# Changing a nanobody against a PemK/MazF family toxin

The target is a type II toxin-antitoxin system PemK/MazF family toxin from Halobacteria.

Target sequence: MTVARGDVVRVDFPEEDEIPDCEFDSPHPAVVVQNNSANHQLDTVTVVPITTNEYSGKEYEVQLFPDEDGVERLSVAKVNLIASVSIRDRVTNEEEWKMGEISPIKMDELEAAIASHLSIW

Starting nanobody, numbered sequentially along the chain: QVQLVESGGGLVQAGGSLRLSCAASRSVSFIYRMGWYRQAPGKQRELVADITYSGSTNYADSVKGRFTIARDNAKNTAYLQMNSLKPEDTAVYYCNALIYTGGWERLWGQGTQVTVSS

In silico complex, binder last:
């Protein structure tokens, strides 16, 4: 019924919150980065959007691979676009909302990118 | 380009202590996670301990209470204090780090032999 940390999900972002510099189908893919206790308690989830833009190596970017990281093609998680969305209204209202799961190796990279970008040391 | 330089291994009697060190070969802007894995002959490599930049630690059950990991962020160096060593701690210990060098990379050290005699 609800999302888990590490899920790669389809998110129906609000019209005013289009993801910059991204060409993608709607709904947009994203990685759930919110802890599971919060996922069970809250109506919202914190996610990092995924784009098919070229990986540039910025510290807020994590490259994701098809067949390993729950994405359909070579993609980039963009920590600078981190957002909070309604679970029921923006994620689980779709039958095929879950695309897969990020690999443990890539989740570790994503955690490092979040810590760097938000200065959490 | 960046390498992890390990030191501090050796031969020690059971009940003794050793301290391993792992340092980045040059200054880097950010090392998120540093730690050690170990591999005994005929066994799979296993996590021993790691530590994040903020100081959060994780330990294998087999070493809890005996080993302590710490890091000096100014020196990009991690330390593993190994106390109350047992023969089953005998292994090659590999430093591992997740660093940013213009992309995120996971690096491995060359390995340091630790031998605990009975």
């Amino acid at each position: 019924m609800t999302v888990a940390r590490g899920d790669v999900v389809r998110v129906d972002f609000p019209e005013e919150d289009e993801i910059p510099d991204c060409e993608f189908d709607s709904p947009h893919p994203a990685v759930v980065v919110q802890n599971n206790s919060a996922n069970h308690q809250l109506d919202t989830v914190t996610v990092v959007p995924i784009t098919t833009n070229e990986y540039s190596g910025k510290e807020y970017e994590v490259q994701l691979f098809p067949d390993e990281d729950g994405v359909e093609r070579l993609s980039v998680a963009k920590v600078n676009l981190i957002a909070s969305v309604s679970i029921r209204d923006r994620v689980t209202n779709e039958e095929e909302w879950k695309m897969g799961e990020i690999s443990p190796i890539k989740m570790d990279e994503l955690e490092a990118a979040i810590a760097s970008h938000l200065s959490i040391w | 380009q960046v390498q992890l330089v390990e030191s501090g291994g050796g031969l020690v009697q059971a009940g003794g202590s050793l301290r391993l060190s792992c340092a980045a070969s040059r200054s880097v802007s950010f090392i998120y996670r540093m730690g050690w894995y170990r591999q005994a002959p005929g066994k799979q490599r296993e996590l021993v301990a790691d530590i994040t930049y903020s100081g959060s630690t994780n330990y294998a059950d087999s070493v809890k209470g005996r080993f302590t990991i710490a890091r000096d962020n100014a020196k990009n160096t991690a330390y593993l204090q190994m106390n109350s060593l047992k023969p089953e701690d005998t292994a090659v210990y590999y430093c591992n780090a997740l660093i940013y060098t213009g992309g995120w990379e996971r690096l491995w050290g060359q390995g340091t032999q630790v031998t605990v005699s009975s």

Every structure and effect described here is computed, and none rests on a binding measurement.

## CDR1 and CDR2 at the target's last helix and tail

What happens when the binder's CDR1 takes the change Tyr32Asn? Binding is predicted to diminish sharply. Tyr32 lies against the target's helical residues Glu111, Ala112 and Ala115, whereas the mutant has no dependable docked position. Alanines offer a flat, nonpolar surface, which a ring probably covers much better than a short amide.

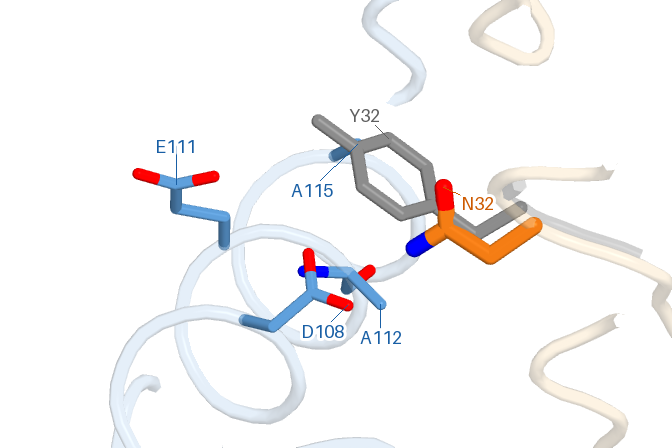
Tyr32Asn laid onto the earlier pose near Asp108, Glu111, Ala112 and Ala115, with the old side chain gray, the new one orange and target residues blue. Throughout, dashed lines are the polar contacts of just the one model drawn; the discussion ignores those that don't recur across predictions.

How does Tyr53Asn, in CDR2, compare with the starting design? It is predicted to boost binding. Tyr53 rests on the target's terminal Trp121, while Asn53 instead hydrogen-bonds to the backbone of Ile120, and the binder's Phe30 gains contact with Ala115. A compact amide seems to suit the exposed backbone of this tail. The mutant becomes the incumbent, the design on which further changes are made.

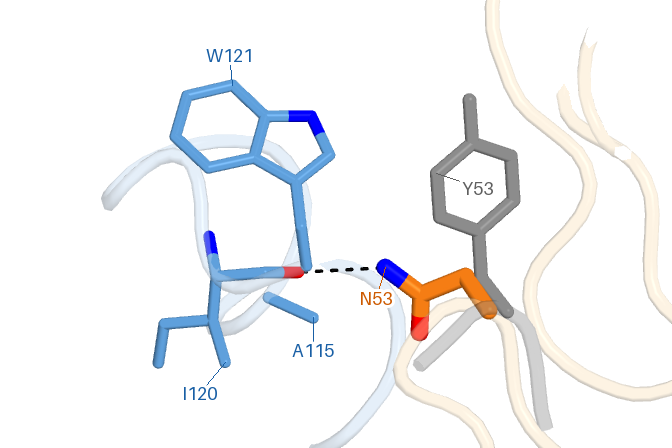
Tyr53Asn with the target's Ala115, Ile120 and Trp121.

## CDR3 and CDR1 across the helix and the Tyr55–Glu59 loop

What follows from Arg33Ser + Gly102Met + Gly103Ile? A large loss of binding is predicted, and the model cannot place the mutant with confidence. In the incumbent, Arg33 forms salt bridges with the target's Asp108 and Glu111, while the CDR3 glycines only graze the target's loop. Lost charge pairing or added bulk could be responsible, but this mutant cannot separate them.

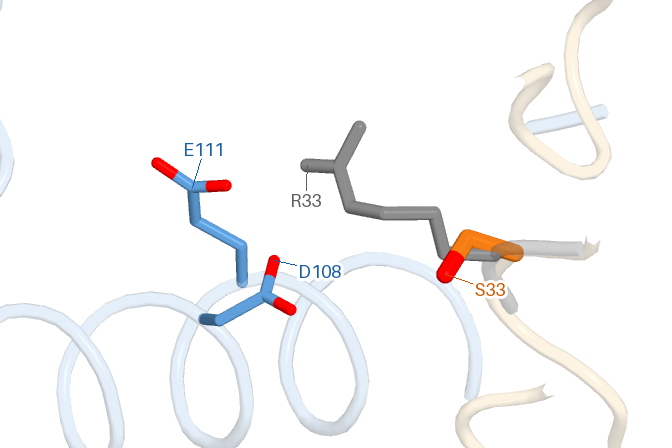
Arg33Ser laid onto the earlier pose beside the target's Asp108 and Glu111.

And Gly103Phe on its own? This too is predicted to diminish binding greatly. Gly103 only brushes the target's Tyr55 and Gly57, yet with phenylalanine no reliable complex emerges. The site may lack room for a side chain, or CDR3 may need a backbone shape that glycine adopts most easily.

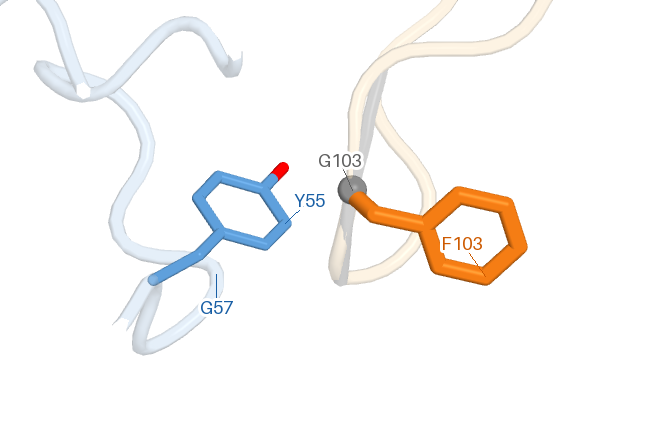
Gly103Phe near the target's Tyr55 and Gly57.

What does the neighbouring change Trp104Tyr do? Predicted binding drops steeply. The binder's Trp104 hydrogen-bonds to the backbone of the target's Glu59 and lies against Glu109, Ala112, Ala113 and Ser116, linking loop and helix. The tyrosine mutant finds no convincing pose, perhaps because its smaller ring and differently placed donor cannot serve both surfaces.

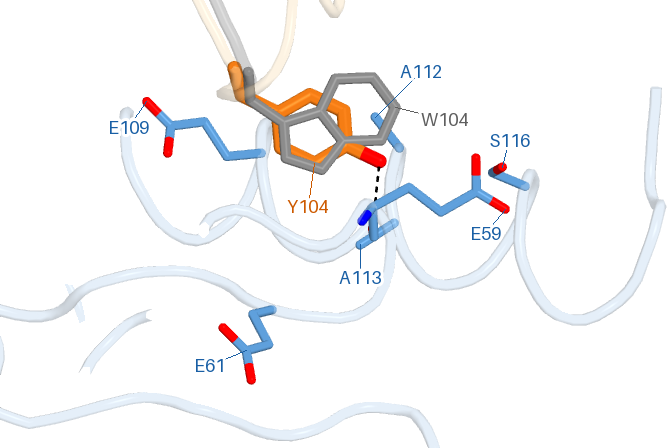
Trp104Tyr among the target's Glu59, Glu61, Glu109, Ala112, Ala113 and Ser116.

How does Trp104Val fare at the same position? It is expected to diminish binding severely, again leaving the pose uncertain. Valine has neither a side-chain donor for Glu59 nor the breadth to cover the helix. With the tyrosine result, this suggests that the site calls for the indole itself, beyond any general aromatic or hydrophobic character.

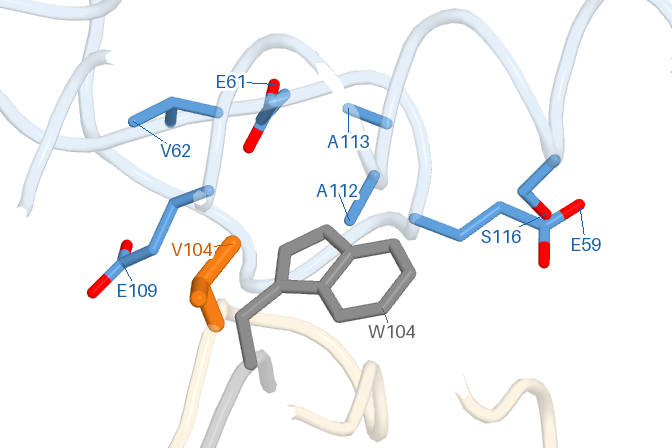
Trp104Val laid onto the earlier pose, with target residues including Glu59, Glu109, Ala112, Ala113 and Ser116.

What comes of Ser29Ala + Arg33Met + Tyr100Asn? The set is predicted to diminish binding heavily and gives no trustworthy complex. In the incumbent, Ser29 merely skims the target's Glu59, Arg33 pairs with the helix's acids, and Tyr100 lies on Lys58 and Glu59 while hydrogen-bonding to the backbone of Gly57 and Glu59. A charge and a ring disappear together, so neither can be blamed alone.

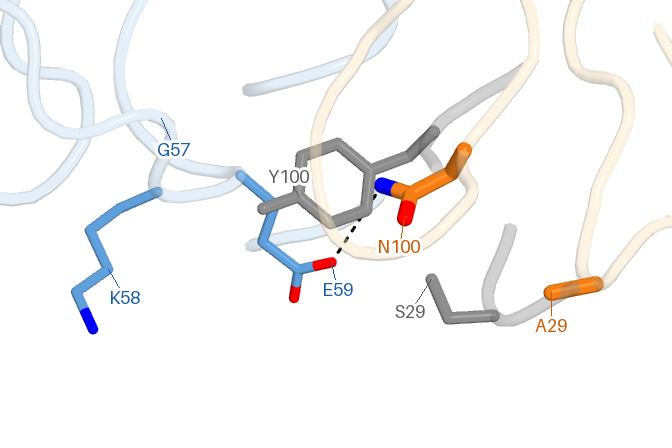
Tyr100Asn and Ser29Ala by the target's Gly57, Lys58 and Glu59.

## CDR2 and CDR3 from the loop to the tail

What is the effect of Thr52Lys + Ser54Asp + Tyr100Phe? Together they are predicted to boost binding. Binder position 52 has no lasting target contact before or after. Asp54 settles against Trp121, which Ser54 hardly reaches in the incumbent. Phe100 stays on Lys58 and Glu59 but gives up tyrosine's backbone hydrogen bonds.

Elsewhere, the binder's Ser29 gains a hydrogen bond to Glu59, Phe30 meets Trp121 and Arg106 bonds to the backbone of Ile105, while Arg33 loses its salt bridge to Glu111. The benefit may come from this broader resettling and cannot be assigned to one change. All three carry forward in the new incumbent.

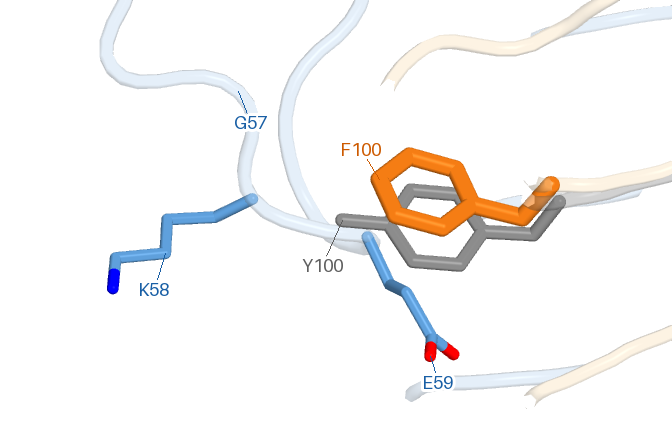
Tyr100Phe beside the target's Gly57, Lys58 and Glu59.

Where does Asn53Tyr + Phe100Tyr + Gly103Ser lead? It is predicted to diminish binding greatly, with no well-defined pose. The mutant replaces the amide that bonds to the target's Ile120, restores the hydroxyl on the ring over Lys58 and Glu59, and adds a side chain near Tyr55. Both tyrosines are present in the starting design, which casts suspicion on Ser103 without isolating it.

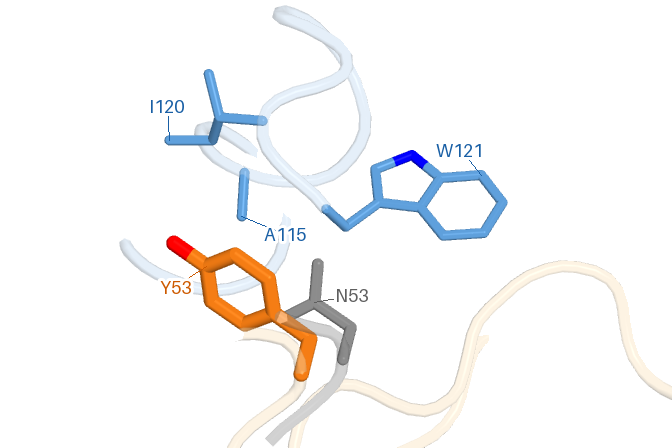
Asn53Tyr near the target's Ala115, Ile120 and Trp121.

What about exchanging isomers in CDR3, with Leu98Ile? Modelled binding diminishes sharply. Leu98 touches the target's Asp108, Glu109 and Ala112, but Ile98 keeps only Asp108. The binder's Arg106 also loses its bond to the Ile105 backbone and its packing and salt bridge with Glu109. Branching closer to the backbone probably fits the helix less well and unsettles the nearby arginine.

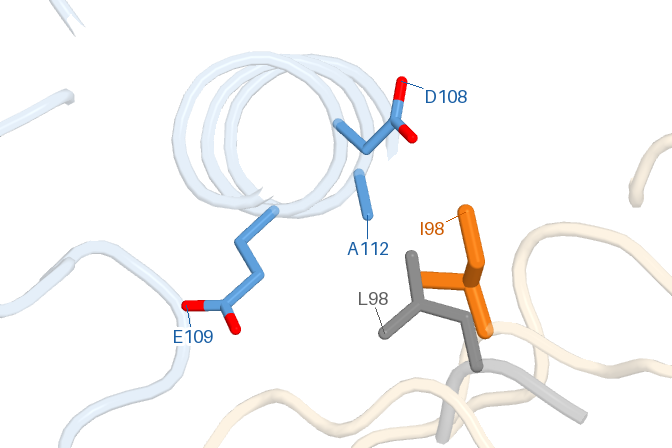
Leu98Ile with the target's Asp108, Glu109 and Ala112.

How does Asn53Tyr + Asp54Ser + Phe100Tyr compare with the incumbent? This mutant, the starting design with only Lys52 added, is predicted to diminish binding by a wide margin. Tyr53 and Ser54 lie on the target's Trp121, Tyr100 recovers its backbone hydrogen bonds, and Lys52 forms a salt bridge with Glu111. However, the bond from position 53 to Ile120 goes, as do Ser29's bond to Glu59 and Arg106's packing on Glu109. The new polar contacts apparently do not make up for these losses.

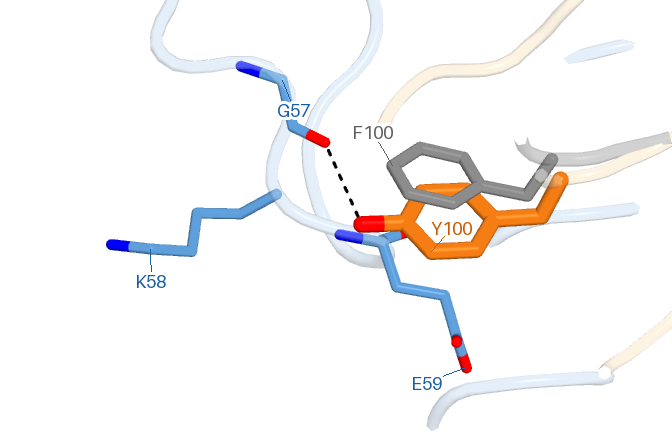
Phe100Tyr by the target's Gly57, Lys58 and Glu59.

## The binder's rings and their neighbours

What results from Phe30Tyr + Phe100Ile + Gly102Thr? The prediction is greatly diminished binding, in a shifted pose. Phe30 covers the target's Ala115, Ser116 and Trp121, whereas Tyr30 retains only Trp121. Ile100 leaves Lys58 and Glu59 for Ser116 and Trp121, and position 102 goes from skimming Tyr55 and Gly57 to skimming Glu59 and Ser116.

The binder's Trp104 gains packing on Glu59, but Ser29 loses its hydrogen bond there, and Tyr32 comes away from Ala112 and Ala115. Poorer coverage of the helix is a plausible cost, though which change moves the binder is unclear.

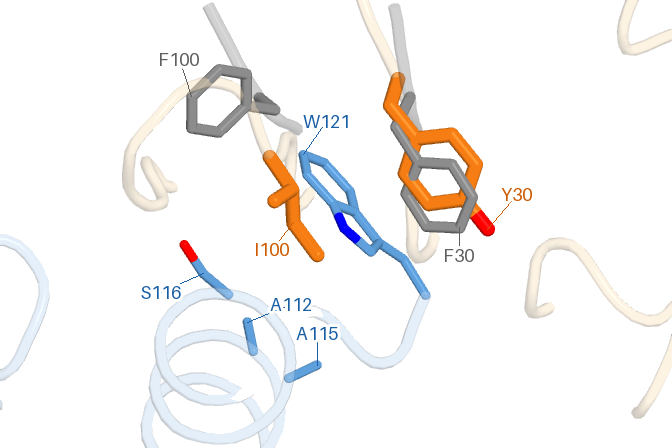
Phe100Ile and Phe30Tyr, with the old binder laid onto the new pose, near the target's Ala112, Ala115, Ser116 and Trp121.

What does Phe100Ala do by itself? It is predicted to diminish binding drastically, and no credible pose remains. A methyl group presumably cannot replace a ring lying along the hydrocarbon portions of the target's Lys58 and Glu59. Since both tyrosine and phenylalanine make that contact, the ring seems to matter more than the hydroxyl.

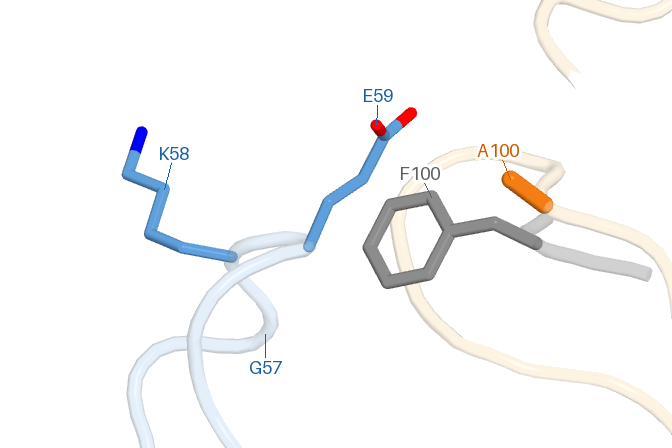
Phe100Ala beside the target's Gly57, Lys58 and Glu59.

How does Ser29Lys, in CDR1, affect the complex? Binding is predicted to diminish. Serine's hydrogen bond to the target's Glu59 becomes a salt bridge, while the binder's Arg106 loses its packing on Glu109. These contacts do not fully explain the result, although a flexible lysine may pay more in lost motion and hydration than the charge pair returns.

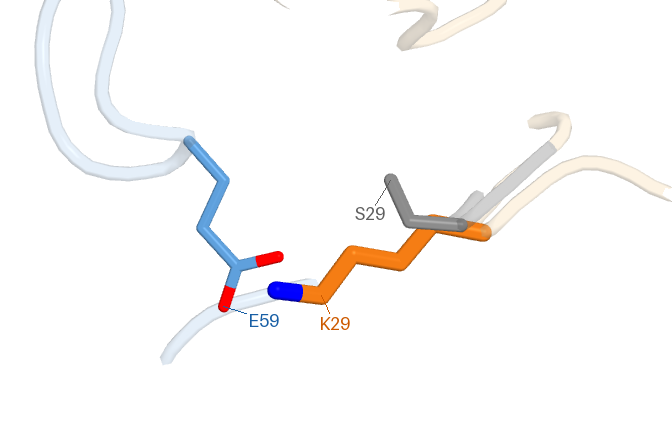
Ser29Lys with the target's Glu59.

What happens with Tyr32His + Asp54Tyr + Phe100Leu? Predicted binding falls a long way, and the mutant cannot be docked with any certainty. It shrinks the ring over the target's Ala112 and Ala115, enlarges the residue beside Trp121 and removes the ring over Lys58 and Glu59. Earlier single changes show that positions 32 and 100 are sensitive, but the individual effects here remain entangled.

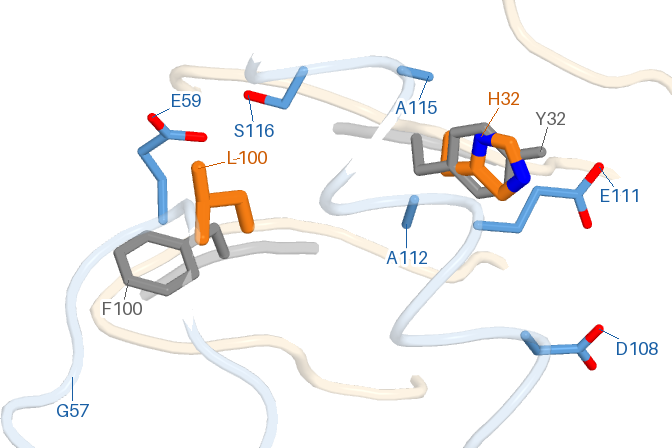
Tyr32His and Phe100Leu with target residues including Gly57, Glu59, Glu111, Ala112 and Ala115.

## The helix's acidic end and the tail

What is the outcome of Ser29Tyr + Leu98Tyr + Arg106Lys? These changes are predicted to diminish binding strongly, with no settled pose. In the incumbent, Ser29 bonds to the target's Glu59, Leu98 fits against the helix, and Arg106 engages Asp108, Glu109 and the Ile105 backbone. The tyrosines may crowd their sites, and lysine lacks arginine's broad spread of donors. Any of these could contribute.

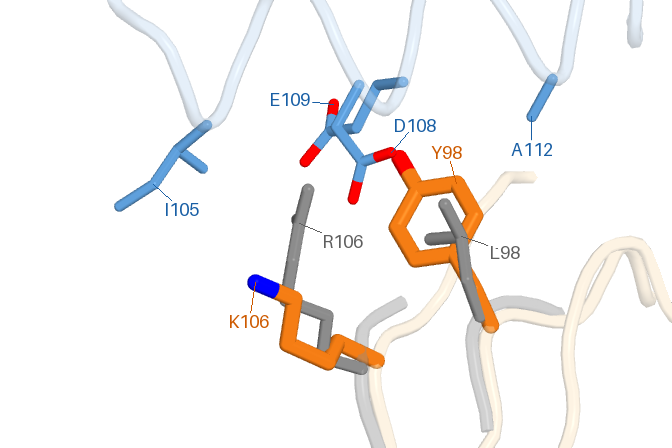
Leu98Tyr and Arg106Lys laid onto the earlier pose near the target's Ile105, Asp108, Glu109 and Ala112.

How does Asp54Tyr behave alone? It is predicted to boost binding. Asp54 contacts only the target's Trp121, while Tyr54 extends over Ile120 as well. An uncharged ring likely suits these hydrophobic side chains better than a carboxylate. This also suggests that the earlier mutant containing Tyr54 suffers from its changes at 32 or 100. Tyr54 is kept.

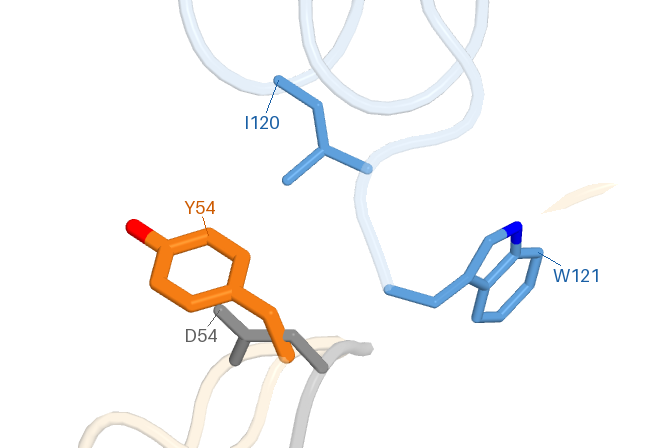
Asp54Tyr with the target's Ile120 and Trp121.

## What the target asks of a binder

That last mutant is the best design overall. It differs from the start by Thr52Lys + Tyr53Asn + Ser54Tyr + Tyr100Phe, a set predicted to boost binding greatly, and its modelled interface is confident.

Final sequence: QVQLVESGGGLVQAGGSLRLSCAASRSVSFIYRMGWYRQAPGKQRELVADIKNYGSTNYADSVKGRFTIARDNAKNTAYLQMNSLKPEDTAVYYCNALIFTGGWERLWGQGTQVTVSS

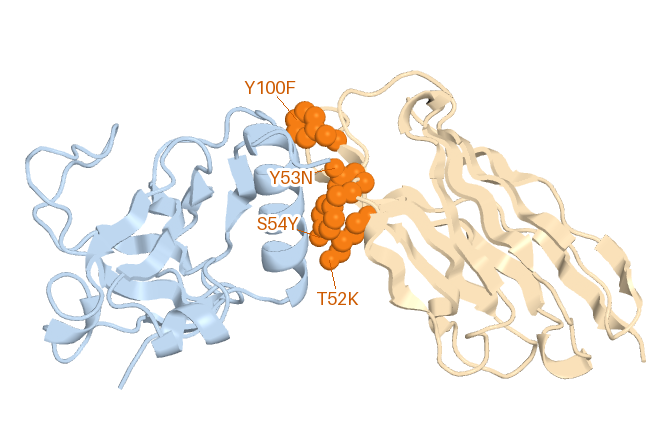
The whole final complex, with the target pale blue, the binder pale orange and side chains that differ from the start as orange spheres.

On the target's helix, the predictions favor broad, closely fitted side chains: the binder's Phe30, Tyr32 and Leu98, with Trp104 bridging to the backbone of Glu59. Arg33 and Arg106 meet the acidic patch at Asp108 and Glu109, although neither is changed in isolation.

At the target's loop, they favor a ring at binder position 100, a small hydrogen-bonding serine at 29 and glycine at 103. At the tail, they favor an amide at 53 for the Ile120 backbone and an aromatic residue at 54 over Ile120 and Trp121, which the framework's Asn73 also touches. Lys52 has no demonstrated role of its own.

The predictions argue against shrinking the rings at 32, 100 or 104, adding bulk at 103, or moving the branch point at 98. They also discourage pursuing a salt bridge for its own sake, as with Lys29, since fit appears to count for more on this surface than an extra charge pair.